# An antibody Fv against a loop of a PemK family protein

The surface we are looking at belongs to a PemK family protein. At its centre is a long loop that runs from a tryptophan, past a glutamate and two glycines, to a proline and its neighbours. An aspartate on a helix flanks it, along with strands carrying another tryptophan and some arginines.

Here is the target sequence: MSHQRGDVVWGPDPFKSSENPRPWLILNNDTHPFGDEQYMTVTLTTTPHDETVPIEDSDWVEGGMPRQSYASPWSVASPKHAALIRRQGRLDESFVQTVIDELETYLHSPADTR

And here is the antibody Fv we started from: VH: QVQLQESGPGLVKPSETLSLTCTVSGFPVSDKAWHWVRQAPGKGLEWLGVIYKSRKTEYNTPFTSRLTISVDTSKNQFSLKLSSVTAADTAVYYCARAERVSLEHWGQGTLVTVSS VL: EIVLTQSPDFQSVTPKEKVTITCRASQSVEDFFHWYQQKPDQSPKLLIKHVDELVSGIPSRFSGSGSGTDFTLTINSLEAEDAATYYCQQSIEKPWTFGQGTKLEIK

Modelled complex:
């Protein structure tokens, strides 16, 4: 089964080969040109930064994480479906939109703000 | 101060449906995830399933065809139905609420005996 | 599914002694690992969540340690009220599973 927008899924960290998997938040909608084969994601972390987006307990619509977690809006990856291991839960749409909004601030030119 | 209380018949005949309700006080059942766990006499704990805030359910593999977990927000309750019971379903049934991924709040448990 | 194996199954212990209970998972559960206490005719009670986080109201004589596949519950100075059955539990994947239990009795 394909993963959905808002799903938190375990997968390898591309910067820490042979390390334990880490959680990734699925951001893409169903118009992705390689949907069901690849995803657009950001990582979750337990180490906050001023610009990380904290996850509140009420943001989980399914499942959850044992420790306080944060989305890192700049920590993007495009994992293939086959590399992802299992789904841990799902975050609500408003949380996902907040993460996307933060991600967009790192992509837009300072003179072209939305 | 969340409190959970199981209720339902203590005796169920074989082949019939076991039906239990967990009444939740001090917290809305519409939030968080709600679990059922059982314990056969003299045995260990067996996780049965969960209903999420999204209303999606997940069931332990042996129960996927027989188990239904549901929520009634108007009564602040969630419930369990287990069809086609046998003596092997005799157990104490617990309802529980997860915080994140641990079962921090439990009901007192109710014994259900399956016997003709 | 993930099997949790506790050791020992049963232990008869003297008050004030140190007790250790181990739990081995059949595959890594990371830190999705918890300990419960169940006294006779009572519901289970969460003692330690997330490997080593003591739940509020649980006495400090209880502690947890371990990682990945190997975990330990320690009671540093056993009290009479600690006579109970102890269960480990993983919540990394469904179905959530418990260990078979360790029964502690007071000698």
């Amino acid at each position: 089964m394909s993963h959905q927008r808002g799903d938190v899924v375990w997968g390898p960290d591309p910067f820490k080969s042979s390390e334990n998997p880490r959680p990734w938040l699925i951001l893409n909608n169903d118009t992705h040109p390689f949907g069901d084969e690849q995803y657009m994601t950001v990582t979750l972390t337990t180490t906050p930064h001023d610009e990380t987006v904290p996850i509140e307990d009420s943001d989980w619509v399914e499942g959850g994480m044992p420790r306080q977690s944060y989305a890192s809006p700049w920590s993007v990856a495009s994992p293939k479906h086959a590399a992802l291991i299992r789904r841990q839960g799902r975050l609500d749409e408003s949380f996902v939109q907040t993460v996307i909004d933060e991600l967009e601030t790192y992509l837009h030119s300072p003179a072209d703000t939305r | 101060q969340v409190q959970l209380q199981e209720s339902g018949p203590g005796l169920v005949k074989p082949s019939e449906t076991l039906s239990l309700t967990c009444t939740v006080s001090g917290f809305p059942v519409s939030d968080k995830a709600w679990h059922w766990v059982r314990q056969a006499p003299g045995k260990g704990l067996e996780w049965l399933g969960v209903i999420y805030k999204s209303r999606k359910t997940e069931y332990n593999t042996p129960f996927t065809s027989r188990l239904t977990i549901s929520v009634d927000t108007s009564k602040n309750q969630f419930s369990l139905k287990l069809s086609s019971v046998t003596a092997a379903d005799t157990a104490v049934y617990y309802c529980a609420r997860a915080e994140r991924v641990s079962l921090e709040h439990w009901g007192q448990g109710t014994l259900v005996t399956v016997s003709s | 599914e993930i099997v949790l194996t506790q050791s020992p199954d049963f232990q008869s212990v003297t008050p004030k002694e140190k007790v250790t209970i181990t739990c081995r998972a059949s595959q890594s559960v990371e830190d999705f690992f918890h300990w419960y206490q169940q006294k006779p005719d009572q519901s289970p009670k969460l003692l330690i969540k997330h490997v080593d986080e003591l739940v509020s109201g649980i006495p400090s004589r209880f502690s947890g340690s371990g990682s990945g596949t190997d975990f330990t519950l320690t009671i540093n100075s056993l009290e009479a009220e600690d006579a109970a059955t102890y269960y480990c539990q993983q919540s990394i994947e469904k179905p959530w599973t418990f260990g078979q239990g360790t029964k502690l009795e007071i000698k």

All the structures and binding outcomes were computed, and none was checked by experiment. Numbering is sequential along each chain. I will call binder residues heavy-chain or light-chain, so any residue without that label is the target's.

In the starting model, the heavy chain covered the target from D57 through the loop, while the light chain gathered around P66 and reached W10, R67, R86 and Q88. Each trial made substitutions in the best design so far, which I will call the baseline.

## The heavy chain along the target loop

We began with heavy-chain S54W + V101Y, and that binder was predicted to underperform the baseline by a wide margin. The serine had hydrogen-bonded to E62 and the backbone of V61, and the valine had rested against G64, M65 and P66. The variant could not be placed reliably on the target. Large rings may have crowded these close approaches, though neither substitution can be blamed alone.

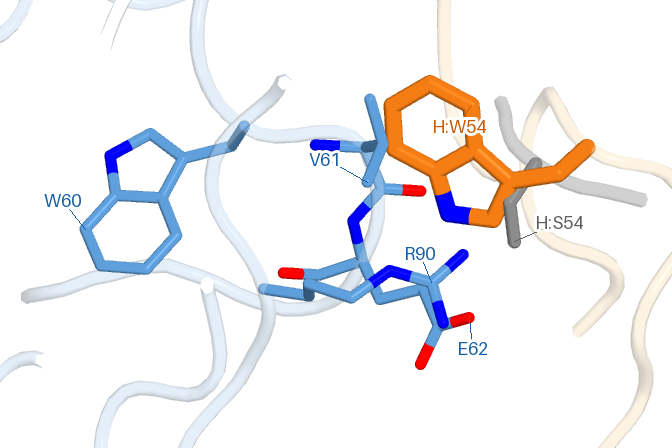
Heavy-chain S54W is overlaid on the earlier pose, with the old side chain gray, the new one orange, and target W60, V61, E62 and R90 blue. Only one of the repeated predictions is pictured each time, with dashes for its possible hydrogen bonds; some don't hold up in repeat predictions, and the text doesn't count them.

If heavy-chain K53Q were tested, it would be expected to come out far behind the baseline. The lysine had lain against V61 and donated a hydrogen bond to the backbone of S58. Glutamine can donate one too, but it is shorter and uncharged, which may be why no dependable binding pose emerged.

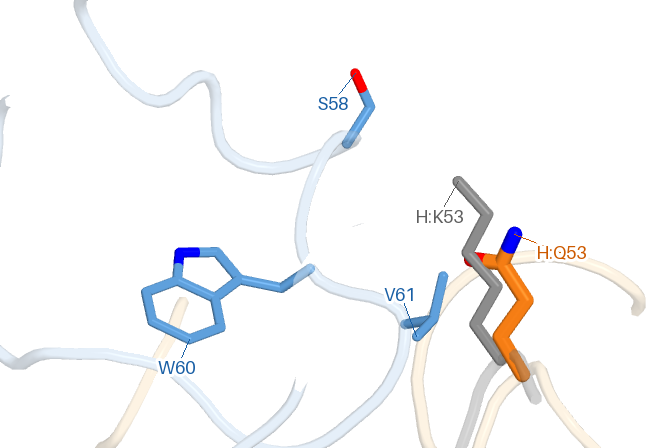
Heavy-chain K53Q is overlaid on the earlier pose beside target S58, W60 and V61.

In the model, heavy-chain R100I appeared to leave the binder much worse at binding the target. This CDR-H3 arginine had formed a salt bridge with D57, touched M65 and hydrogen-bonded to Q68. Isoleucine can supply neither polar interaction, a plausible reason why the binder's placement became uncertain.

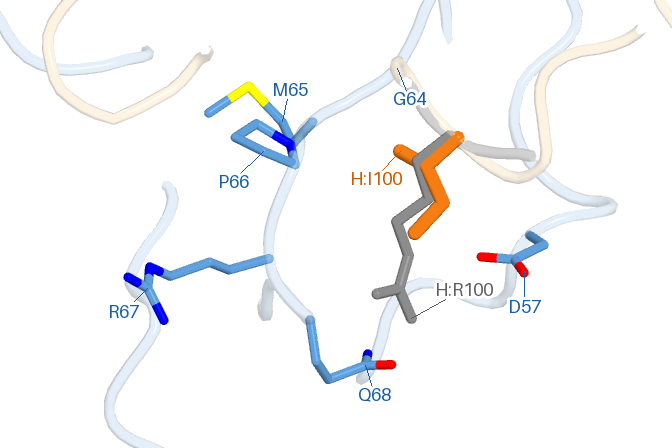
Heavy-chain R100I is overlaid on the earlier pose near target D57, M65, P66 and Q68.

Against the baseline, heavy-chain D31S + Y52N likely lost heavily on predicted binding. The aspartate, in CDR-H1, had made no lasting contact, whereas the tyrosine, in CDR-H2, had leaned on E62. The variant gave no trustworthy pose. I would suspect the missing ring, but this trial did not separate the two substitutions.

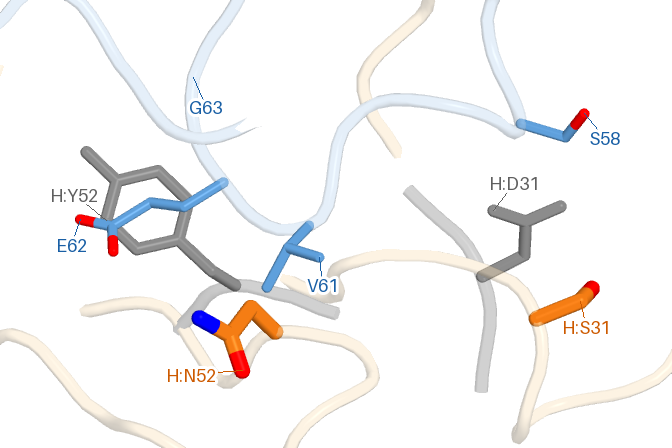
Heavy-chain D31S + Y52N is shown with target S58, V61, E62 and G63.

## The light chain at target P66

The binder with light-chain H50F was predicted to fall far short of the baseline. The histidine, in CDR-L2, had sat against P66. Aromatic rings often stack well on proline, yet phenylalanine yielded no convincing complex, suggesting that a ring alone was not enough here.

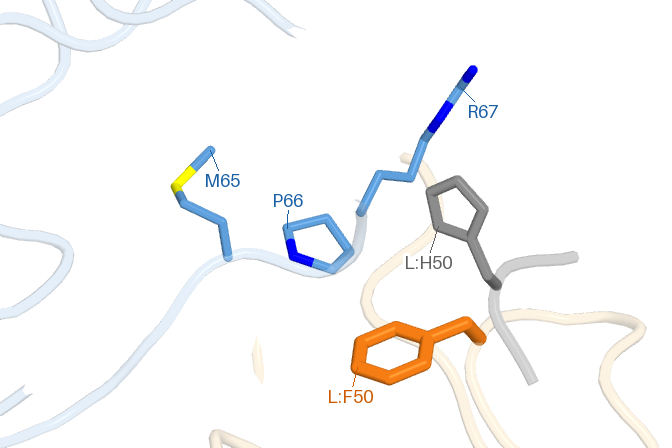
Light-chain H50F is shown with target M65, P66 and R67.

Put to a test, light-chain H50M should finish far behind the baseline, according to the prediction. Methionine replaced the ring beside P66 with a flexible, largely nonpolar chain, and the model settled on no clear pose. Hydrophobicity by itself apparently did not serve either.

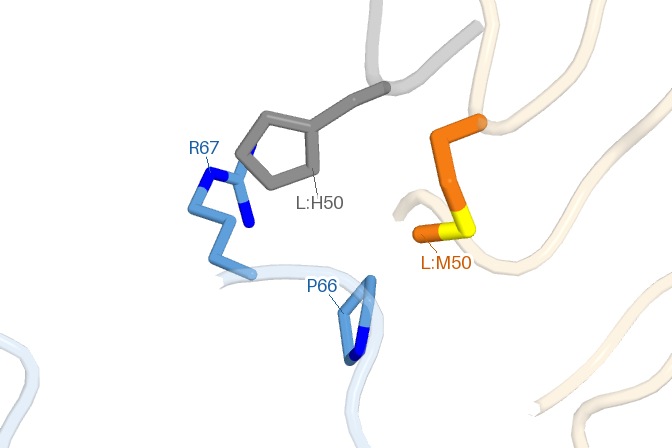
Light-chain H50M appears beside target P66 and R67.

In the model, light-chain H50Y appeared to make the binder much better at binding, and it entered the baseline. Tyrosine kept the contact with P66. Elsewhere, heavy-chain R100 gained a hydrogen bond to that proline's backbone, and heavy-chain E99 no longer sat close to the like-charged D57.

Histidine and tyrosine both combine a flat ring with a polar group, a pairing that phenylalanine and methionine lack. That may be what this position preferred, although the hydroxyl showed no hydrogen bond to the target.

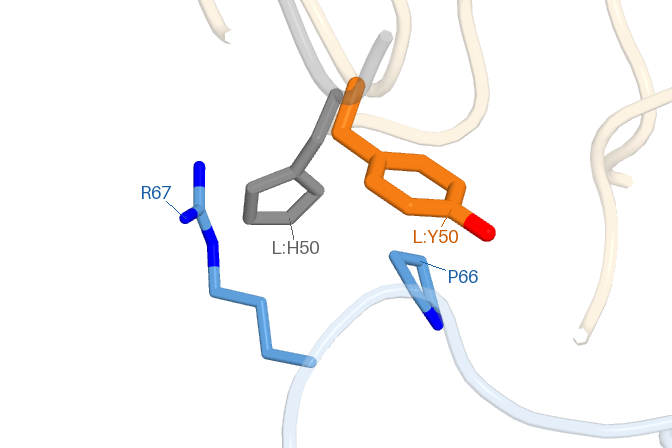
Light-chain H50Y appears beside target P66 and R67.

## CDR-H2 and the light chain by the target strands

Against this baseline, heavy-chain K56F + light-chain I92P likely lost by a large margin in computed binding. The lysine had paired with E62, albeit near the positive R87, and the CDR-L3 isoleucine had touched R86. No reliable pose remained. Phenylalanine removed a polar partner for E62 and proline may have distorted its loop, so either could have been responsible.

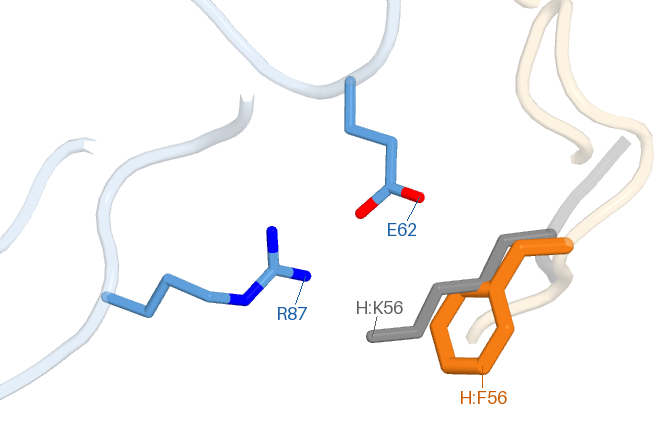
Heavy-chain K56F is overlaid on the earlier pose near target E62 and R87.

The binder with heavy-chain K53N was predicted to bind far more weakly than the baseline. Like glutamine before it, asparagine left the complex poorly defined. It is shorter still, and probably could not both cover V61 and reach the S58 backbone as lysine had.

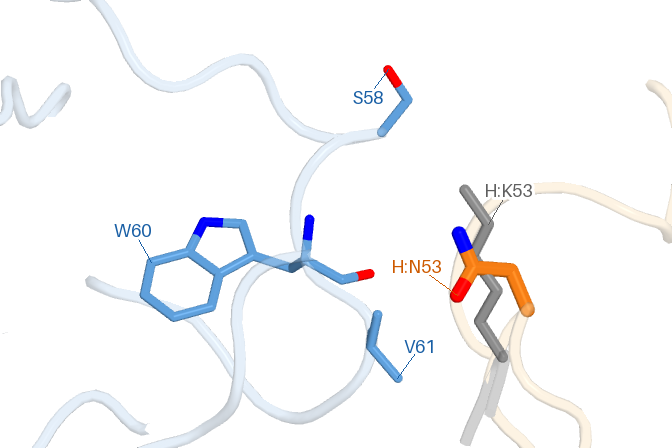
Heavy-chain K53N is shown with target S58, W60 and V61.

If light-chain E30L were tested, it would be expected to come out ahead of the baseline. The glutamate, in CDR-L1, had had no consistent partner on the target, whereas leucine settled against W10. A nonpolar side chain suits the broad ring of a tryptophan, so the gain plausibly came from extending the hydrophobic contact. The leucine was carried forward.

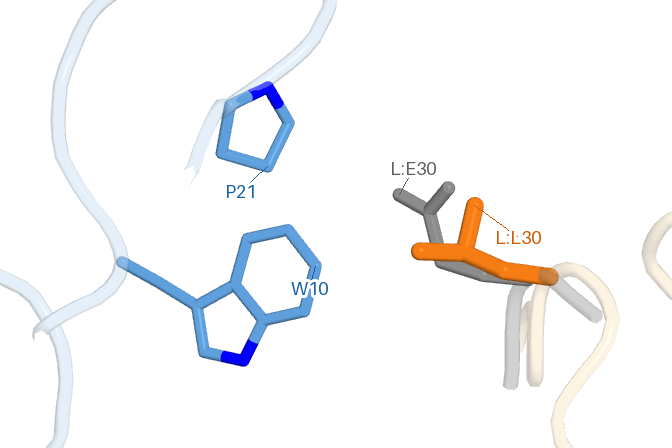
Light-chain E30L is shown with target W10 and P21.

In the model, heavy-chain K56T + light-chain K94P appeared to improve binding, and both joined the baseline. By then, the heavy-chain lysine had been touching E62 without a salt bridge, while still lying near R87. Threonine kept that touch, added a hydrogen bond to E62 and removed the like-charge pairing.

Light-chain position 94 made no stable contact as either lysine or proline. However, the backbone of light-chain I92 gained a hydrogen bond to Q88, and heavy-chain S54 recovered one to the V61 backbone. Proline may have steadied CDR-L3, but we cannot divide the credit.

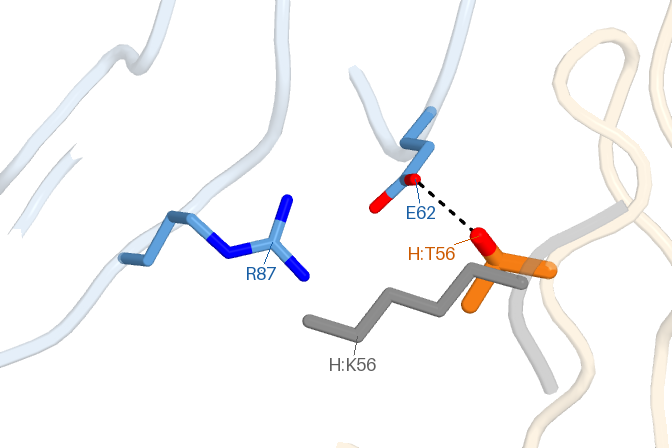
Heavy-chain K56T appears with target E62 and R87.

Against the updated baseline, light-chain F32I likely lost a great deal of predicted binding. This CDR-L1 phenylalanine had nestled among W10, M65, P66 and Q88, bridging the target's loop and strands. With isoleucine, the binder had no credible placement, perhaps because a smaller, branched side chain could not span that space.

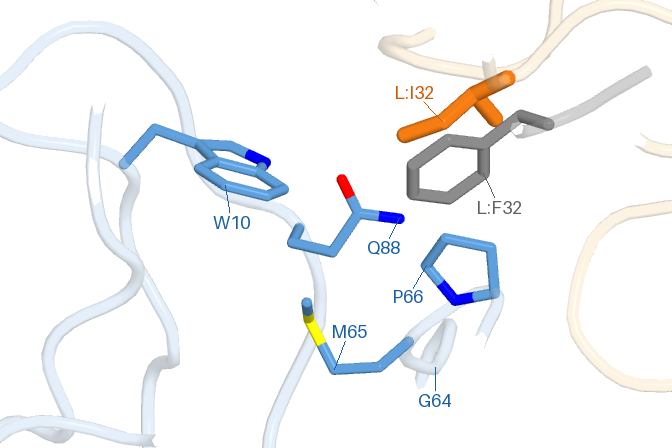
Light-chain F32I is shown among target W10, M65, P66 and Q88.

The binder with heavy-chain K53I was predicted to underperform the baseline. Isoleucine preserved the lysine's packing and backbone hydrogen bond with V61, but gave up the bond to S58. Heavy-chain R100 also lost its bond to the P66 backbone. The setback was milder than with the amides, suggesting that lysine's hydrocarbon stem and charged tip both contributed.

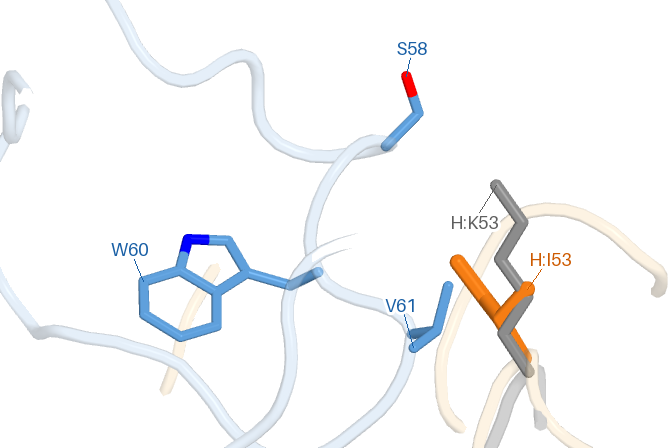
Heavy-chain K53I appears beside target S58, W60 and V61.

In a test, heavy-chain K53S + S54Y would be expected to trail the baseline. Both positions gave up their hold on V61, and the binder shifted. The new serine hydrogen-bonded to E62, while the tyrosine lay against R90. Heavy-chain K32 picked up bonds to the backbone of W60 and V61, but heavy-chain T56 lost E62. The new contacts apparently did not repay the old ones.

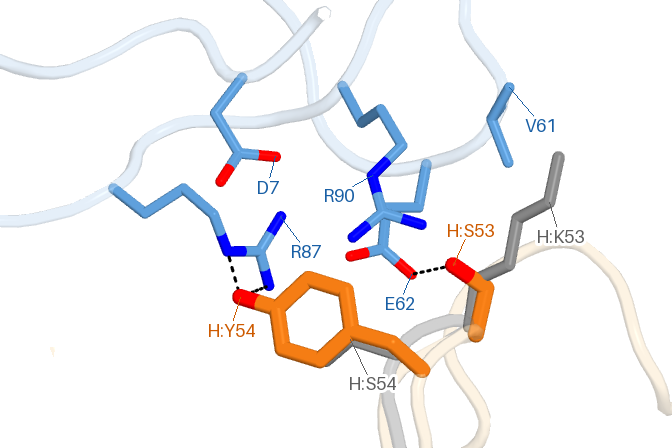
Heavy-chain K53S + S54Y is shown near target V61, E62, R87 and R90, with the old binder overlaid on the new pose.

## Both chains around the middle of the loop

In the model, light-chain F32W appeared to leave the binder much worse at binding. Tryptophan touched the same residues as phenylalanine, namely W10, M65, P66 and Q88, but its surroundings changed. Light-chain L30 came off W10, light-chain D31 came off P66, and the salt bridge with D57 passed from heavy-chain R100 to heavy-chain K32. Taken with the isoleucine trial, this suggested a space closely fitted to phenylalanine.

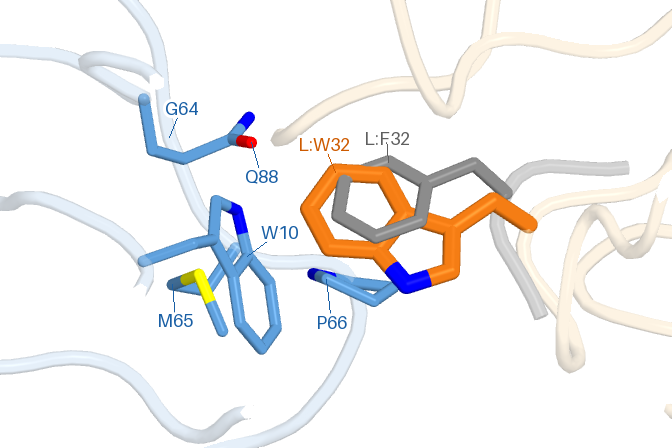
Light-chain F32W is shown among target W10, M65, P66 and Q88.

Against the baseline, heavy-chain R100L + light-chain E93Q likely lost badly on modelled binding. Leucine lay against D57, W60 and G64, without arginine's salt bridge to D57 or its hydrogen bonds to P66 and Q68. In CDR-L3, glutamine traded the glutamate's salt bridge with R86 for a hydrogen bond and packing. Both charge pairs went together, although the earlier isoleucine trial suggested that losing the arginine could be costly by itself.

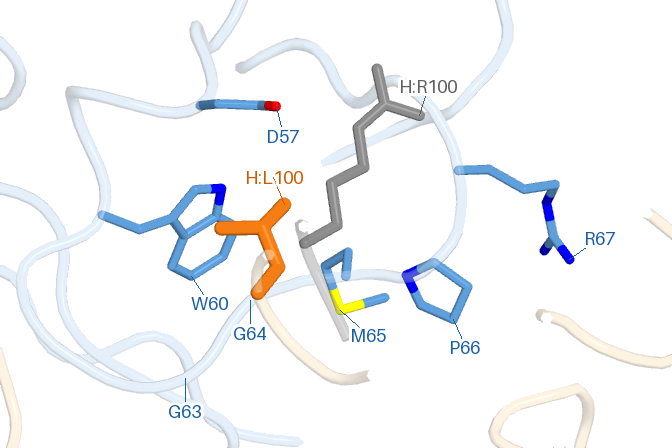
Heavy-chain R100L appears with target D57, W60, G64 and P66.

The binder with heavy-chain Y52R was predicted to underperform the baseline severely. Arginine still lay against E62, but formed no salt bridge with it and brought a positive charge near R87. Hydrogen bonds from heavy-chain S54 to V61 and from heavy-chain R100 to Q68 were also lost, despite some new CDR-H3 contacts. Repulsion from R87 may have outweighed any attraction to the glutamate.

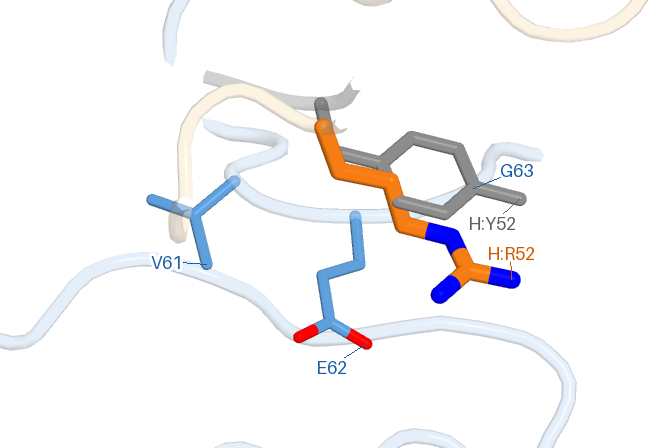
Heavy-chain Y52R is shown with target V61, E62 and G63.

If heavy-chain T56R + V101M were tested, it would be expected to finish behind the baseline. Arginine exchanged threonine's hydrogen bond for a salt bridge with E62, but restored the like charge near R87. Methionine touched G63 and G64, where valine had touched G64 and P66. Hydrogen bonds to V61, Q68 and Q88 dropped away elsewhere, and either substitution could have caused the decline.

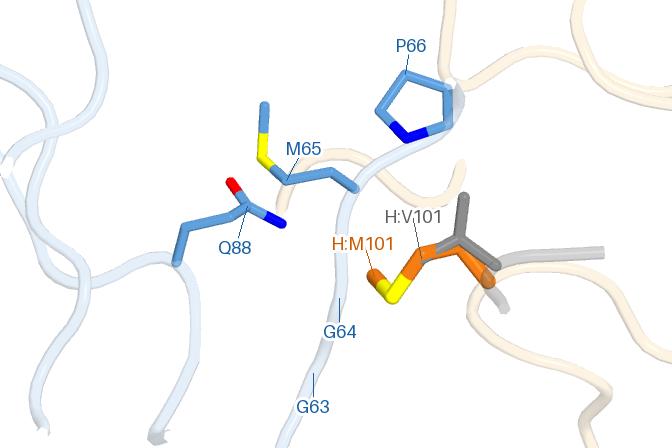
Heavy-chain V101M appears with target G63, G64, M65 and P66.

## The interface as a whole

The best design carried heavy-chain K56T and light-chain E30L + H50Y + K94P. It was predicted to bind far better than the starting Fv, and its interface was modelled with confidence.

Here is its sequence: VH: QVQLQESGPGLVKPSETLSLTCTVSGFPVSDKAWHWVRQAPGKGLEWLGVIYKSRTTEYNTPFTSRLTISVDTSKNQFSLKLSSVTAADTAVYYCARAERVSLEHWGQGTLVTVSS VL: EIVLTQSPDFQSVTPKEKVTITCRASQSVLDFFHWYQQKPDQSPKLLIKYVDELVSGIPSRFSGSGSGTDFTLTINSLEAEDAATYYCQQSIEPPWTFGQGTKLEIK

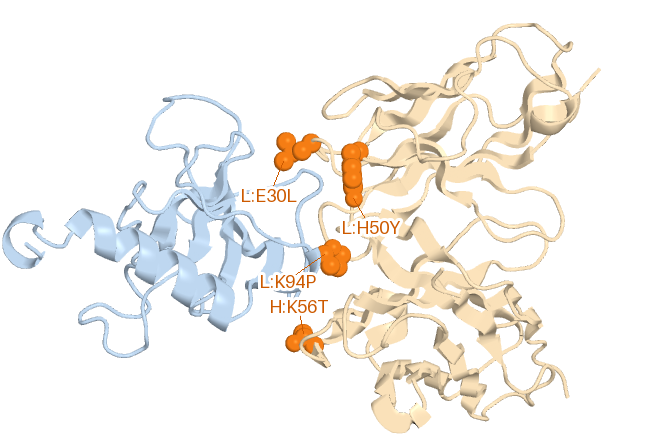
The whole final complex is shown with the target pale blue, the binder pale orange, and the side chains that differ from the start as orange spheres.

So what does this target want from a binder? On the heavy chain, the predictions favored arginine at 100 to link D57 with P66 and Q68, lysine at 53 to cover V61 and reach S58, and tyrosine at 52 against E62. Serine at 54 and threonine at 56 supplied compact hydrogen-bonding partners for E62, and valine at 101 fitted against the loop, though those positions were only changed alongside others.

On the light chain, they favored phenylalanine at 32 and tyrosine at 50 around P66, with leucine at 30 on W10. Acidic light-chain D31 and E93 met R67 and R86, the backbone of light-chain I92 bonded to R86 and Q88, and light-chain P94 came along as half of a favorable pair.

The predictions argued against positive charge near R87, even with E62 close by, against amides at heavy-chain 53, and against a nonpolar residue at heavy-chain 100. Less directly, they also disfavored bulky residues at heavy-chain 54 and 101. Around P66, even close relatives were poor stand-ins, since tryptophan at light-chain 32 and phenylalanine at light-chain 50 each sharply reduced predicted binding.